Refining a helical minibinder against a bacterial DNA recombinase

An exposed leucine on one of the target's helices lay at the centre of the binding site, with further nonpolar side chains to one side and a cluster of arginines and lysines to the other. The target was a bacterial DNA recombinase, and the starting binder was a 94-residue protein with three helices. All structures and binding outcomes described here were computed, and none was measured.

Target sequence: MSLPGDLVVADEVNVLTAYLPELAPHDRDRVDDYVARASAESTLRAYQSDWRLFCAWCAENGYRSLPATPAIVAAFLTLLAERGFVPQAPQQSGGGRAAVAKPLGRSTIGRRLAAIVFAHRAAGVDPPTHQRDAARLDKAMRAIRRDKRDDPSGKKRPADGDVLRDMLRTISGDDLRAYRDRALLAIGMAGAFRRSELVAITVGRVSDEARGLLVRVPTSKTDQEGRGHSVAIPDGRRLEPVRHYRAWLEKAAIDSGPVFRKLTPQGRLTDHPMSAQGVALVVKAAARSAGYPEALFSGHSLRAGFLTEAGRQNANLFKMREHSRHASIDMVAEYVRDHERFREHAGEGFL

Starting binder sequence: MTFDELFMKNLFKLLSGQITAEEFVEEMLEIAEEMAEEYEEEHEDVIEEDEDAAEEVEEAIDDFMDDAQDKIYDVIVMYAKYIKKHGDDDDDDD

In the starting model, that leucine, target L307, was surrounded by binder V25 from helix 2 and Q69, I72 and Y73 from helix 3. Binder D62, D63, D67 and D70 formed an acidic stretch on helix 3 that faced target R194, R195, K221 and R303. Further along, binder M78, Y79, Y82 and I83 covered a patch that included target F318, M331 and Y335. Each step was compared with the current lead, the best design up to that point.

In step 1, the replacements E33→F and E42→Y, both in helix 2, were predicted to improve binding. Binder E33 had rested against target K156, and the phenylalanine kept that contact while also reaching H300 and A304. Binder E42 had lacked a steady partner, whereas the tyrosine hydrogen-bonded to target Y47, lay against R111 and made a backbone hydrogen bond with it. The binder shifted and gave up some polar contacts on helix 3. The surface buried by the rings probably outweighed those losses, although neither replacement was tested alone. Both were carried forward.

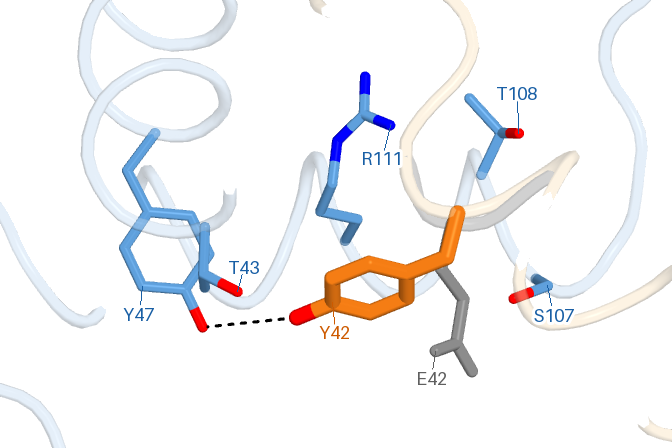
E42→Y, with the old binder overlaid on the new pose, the old side chain in gray, the new one in orange, and target T43, Y47, S107, T108 and R111 in blue. Throughout, dashed lines are the polar contacts of just the one model drawn; only those that persist from model to model count as bonds in the text.

If E37→K and H43→N were made, as in step 2, the binder was expected to bind worse. On helix 2, E37 had only brushed target G154 and K156, and the lysine made similarly faint contact with Y34 and G154. Binder H43 had leaned on target S42, but the asparagine found no lasting partner. The binder also moved, breaking the hydrogen bond from its Y42 to target Y47. Lost packing or added positive charge near a basic surface could have been responsible, and the current lead was retained.

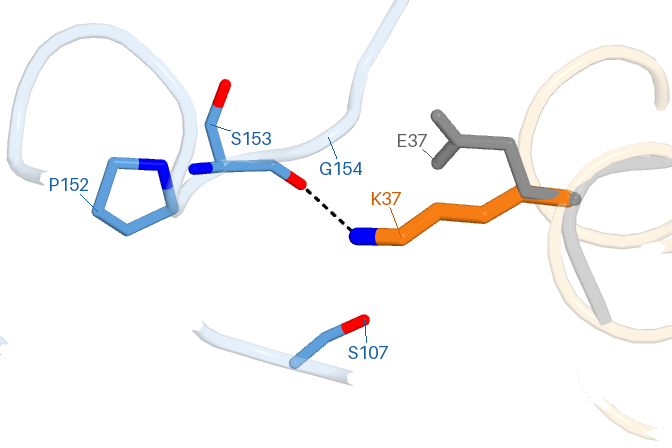
E37→K in overlaid binders, beside target S107, P152, S153 and G154.

On the prediction for step 3, A60→M and D90→E would leave binding about the same. Neither helix 3 position held a steady contact before or after replacement; the starting salt bridge from binder D90 to target R321 was already absent in the current lead. A few helix 2 contacts disappeared without evident cost, and the pair was not adopted.

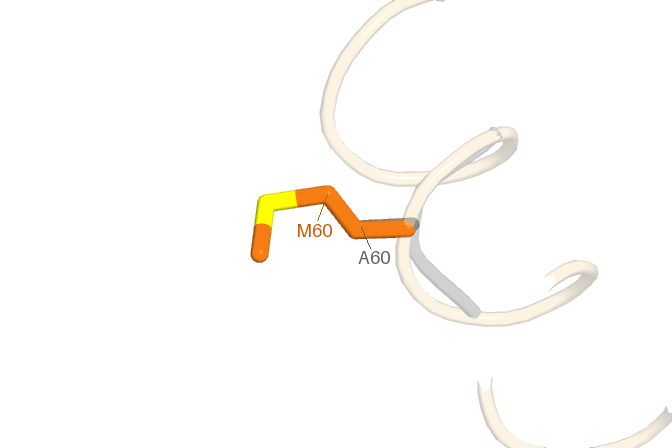
A60→M in overlaid binders, with no target residue near enough to be drawn.

In step 4, V77→P and G87→V weakened predicted binding. Position 77 had no stable target contact with either side chain, while position 87 exchanged a glancing approach to target R321 for packing against M320. The binder resettled, gaining some contacts but losing the hydrogen bonds from its Y42 to target Y47 and R111. Because proline lacks the amide hydrogen that a helix needs, distortion of helix 3 was a plausible cause, though the valine could not be excluded. Neither replacement was kept.

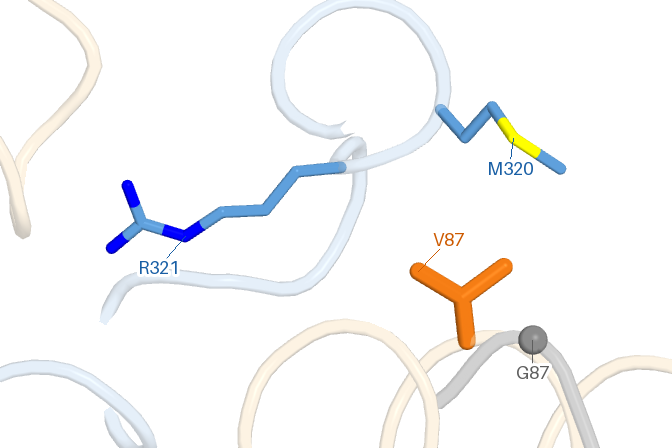
G87→V in overlaid binders, beside target M320 and R321.

With Y82→W made in step 5, the binder was predicted to bind better. The tyrosine, late in helix 3, had contacted target A327 and M331. Tryptophan preserved both contacts and extended to F318, while binder A21 gained a contact with target A315. The larger ring probably filled this nonpolar patch more completely, and the variant became the current lead.

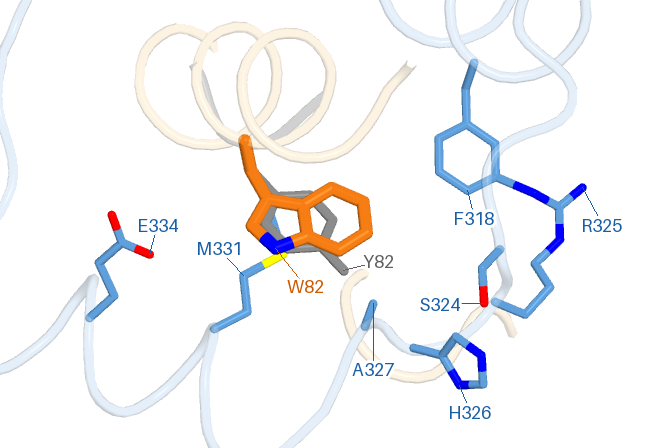
Y82→W among target residues including F318, A327 and M331.

According to the model in step 6, E26→D would make binding weaker. This helix 2 residue had grazed target R312 as glutamate and merely grazed T308 as aspartate. As the binder moved, its E38 lost a backbone hydrogen bond to target S107, and its K81 left target F342. The faint local contacts explained little, although the shorter reach and lower helix propensity of aspartate may have mattered. E26 stayed.

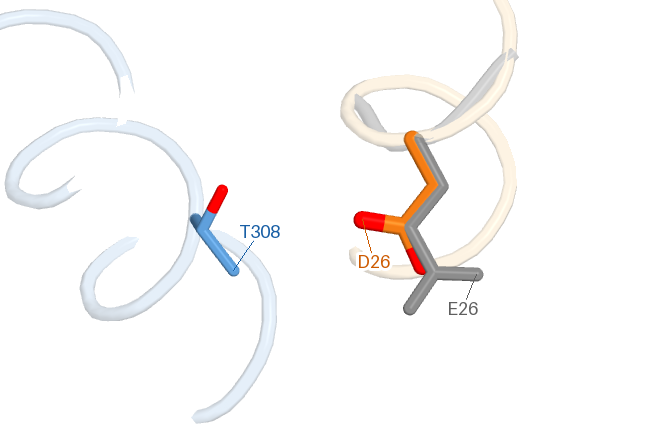
E26→D in overlaid binders, beside target T308.

In step 7, D62→E and Q69→N were computed to weaken binding greatly. On helix 3, D62 had formed a salt bridge with target R195 and a hydrogen bond with H300. Binder Q69 had lain against target R303 and L307 while hydrogen-bonding to the backbone of A304. The variant could not be placed reliably on the target, so its contacts were unknown. Each replacement preserved the functional group but altered its reach by one methylene, suggesting that length mattered at one or both positions. The current lead was unchanged.

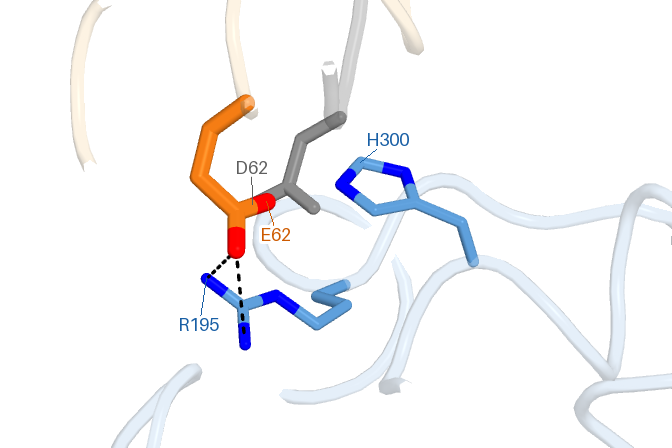
D62→E, shown with target R195 and H300.

When L15→A, A21→L and Y73→Q were made together in step 8, the binder was expected to bind better. On helix 1, the smaller residue at position 15 kept target V332 and exchanged M331 for I329. On helix 2, leucine offered more nonpolar surface to the same target residues that alanine had met, G311, N314 and A315. On helix 3, glutamine surrendered the tyrosine's contacts with target F306 and R343, stayed against L307 and hydrogen-bonded to R303. In the adjusted complex, binder L11 reached target V332, binder I76 reached target L307, and binder E26 formed a salt bridge with target R312, while some backbone hydrogen bonds were lost. The gain may have come from this overall refitting and could not be assigned to one replacement. All three were carried forward.

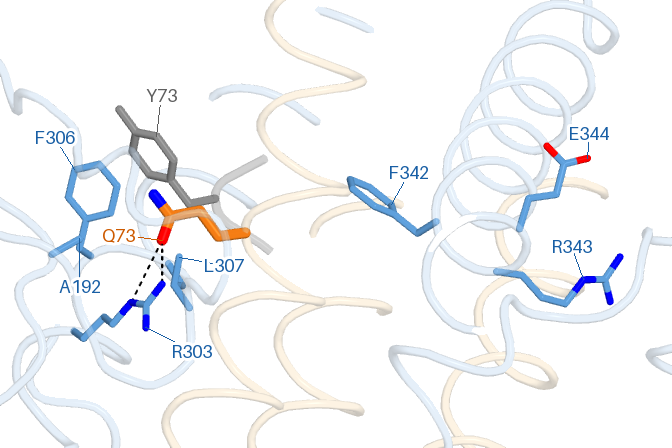
Y73→Q among target residues including R303, F306, L307 and R343.

On the prediction for step 9, M1→N and M35→N would make little difference to binding. Neither the binder's first residue nor position 35 in helix 2 engaged the target steadily in either form. The salt bridge from binder E26 to target R312 was lost, which suggested that it was dispensable. The methionines were retained.

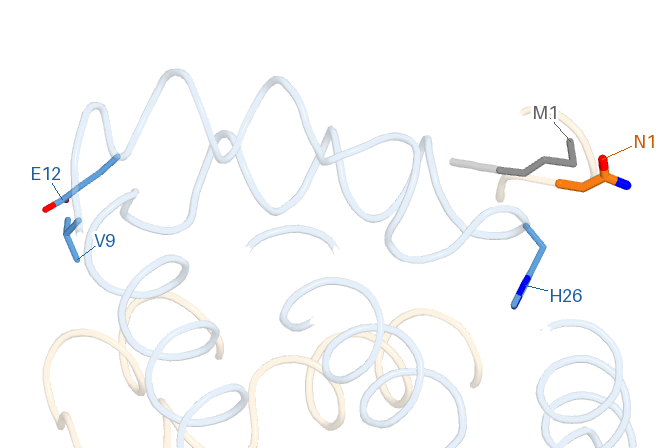
M1→N, shown with target V9, E12 and H26.

In step 10, E38→P and D74→N had no appreciable effect on predicted binding. Proline in helix 2 settled against target S107, which the glutamate had only skimmed, and position 74 in helix 3 remained at the fringe of target Y335. Binder Y42 gained contacts with target A46 and D50, while binder A15 lost target I329. The new contacts may have offset any strain from proline, but the pair was not taken up.

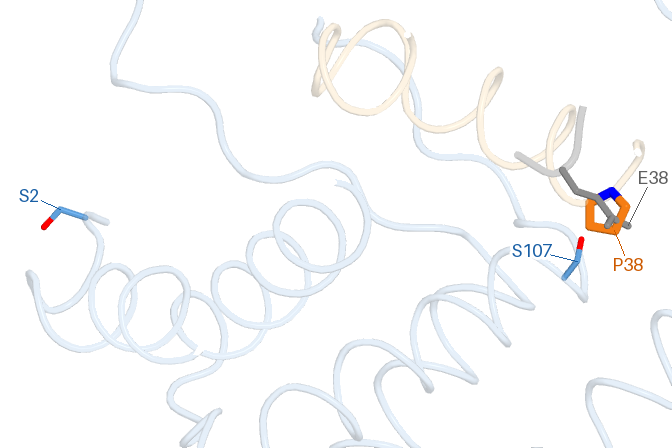
E38→P, shown with target S2 and S107.

If L21→M and L29→V were made, as in step 11, the binder was predicted to bind worse. Both lay in helix 2. Methionine kept target G311 and N314 but lost A315. Binder L29 had packed against target A304 and L307, whereas the shorter valine scarcely reached A304. Binder W82 also parted from target F318, and new contacts with target G311 and K155 apparently did not compensate. Looser nonpolar packing was a likely cause, with either replacement possibly responsible, and both leucines stayed.

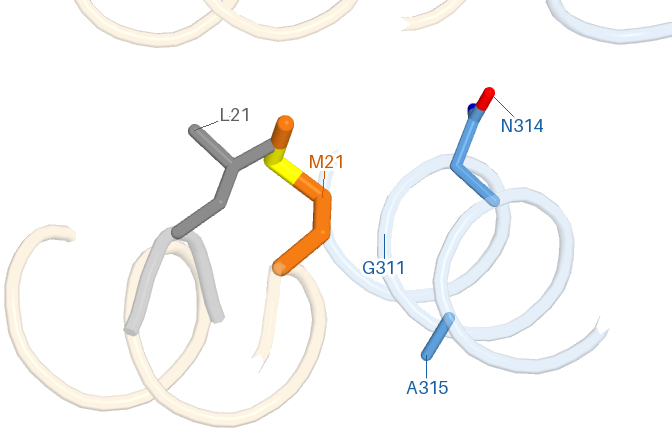
L21→M, shown with target G311, N314 and A315.

By the calculation in step 12, A80→G would make binding weaker. Both residues made only marginal contact with target N314, although the binder shifted and its A15 lost target I329. Glycine's flexibility may have destabilized the part of helix 3 that presented Y79, W82 and I83. The alanine was kept.

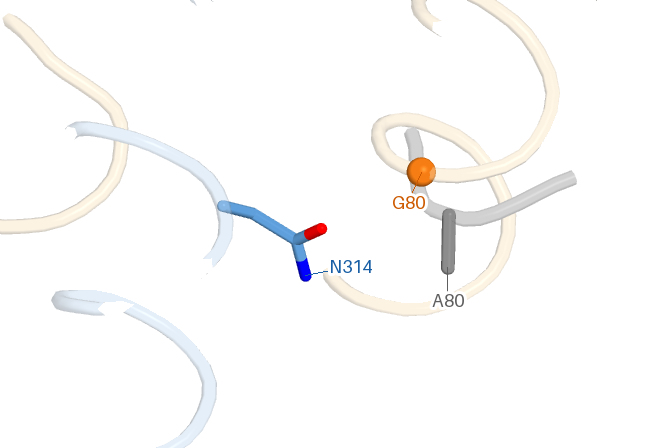
A80→G, shown with target N314.

In step 13, D70→Y was predicted to weaken binding severely. This helix 3 aspartate had formed salt bridges with target R194 and R303, whereas tyrosine simply rested against R303. The binder moved, losing the hydrogen bond from its Y79 to target S328 and the contact of its W82 with target F318. A bulky neutral ring apparently could not substitute for a carboxylate between arginines, and D70 was retained.

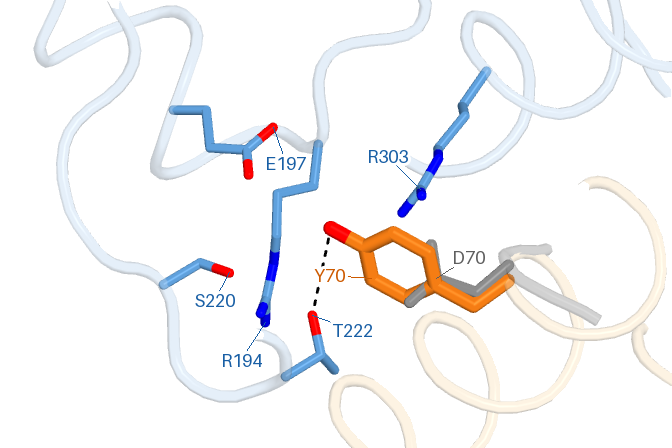
D70→Y, shown with target R194, E197, S220, T222 and R303.

The best design overall was the one from step 8, carrying L15→A, A21→L, E33→F, E42→Y, Y73→Q and Y82→W. It was predicted to bind far better than the starting design, and its interface was modelled with confidence.

Final binder sequence: MTFDELFMKNLFKLASGQITLEEFVEEMLEIAFEMAEEYEEYHEDVIEEDEDAAEEVEEAIDDFMDDAQDKIQDVIVMYAKWIKKHGDDDDDDD

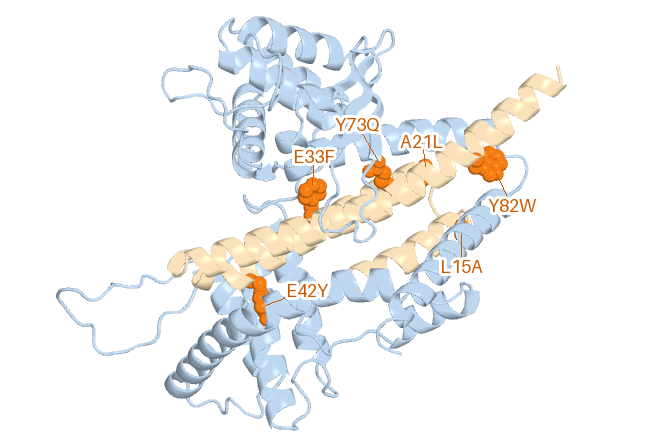
The whole final complex, with the target in pale blue, the binder in pale orange, and side chains that differ from the start as orange spheres.

The predictions favored a binder that met the target's basic cluster with acidic side chains, most clearly D70 against target R194 and R303. They also favored keeping binder D62 at target R195 and H300 together with binder Q69 at target R303, A304 and L307. Nonpolar binder V25, L29, I72 and I76 enclosed target L307, and a large aromatic residue at position 82, supported by M78, Y79 and I83, suited the patch around target F318 and M331. Aromatic residues at binder positions 33 and 42 were favored as a pair, and small A15, nonpolar L21 and polar Q73 as a group. The changes to avoid, on these predictions, were tyrosine in place of D70, a shorter acid at position 26 and glycine at position 80, along with the combinations that resized D62 and Q69, replaced L21 and L29, put lysine at 37 with asparagine at 43, or put proline at 77 with valine at 87.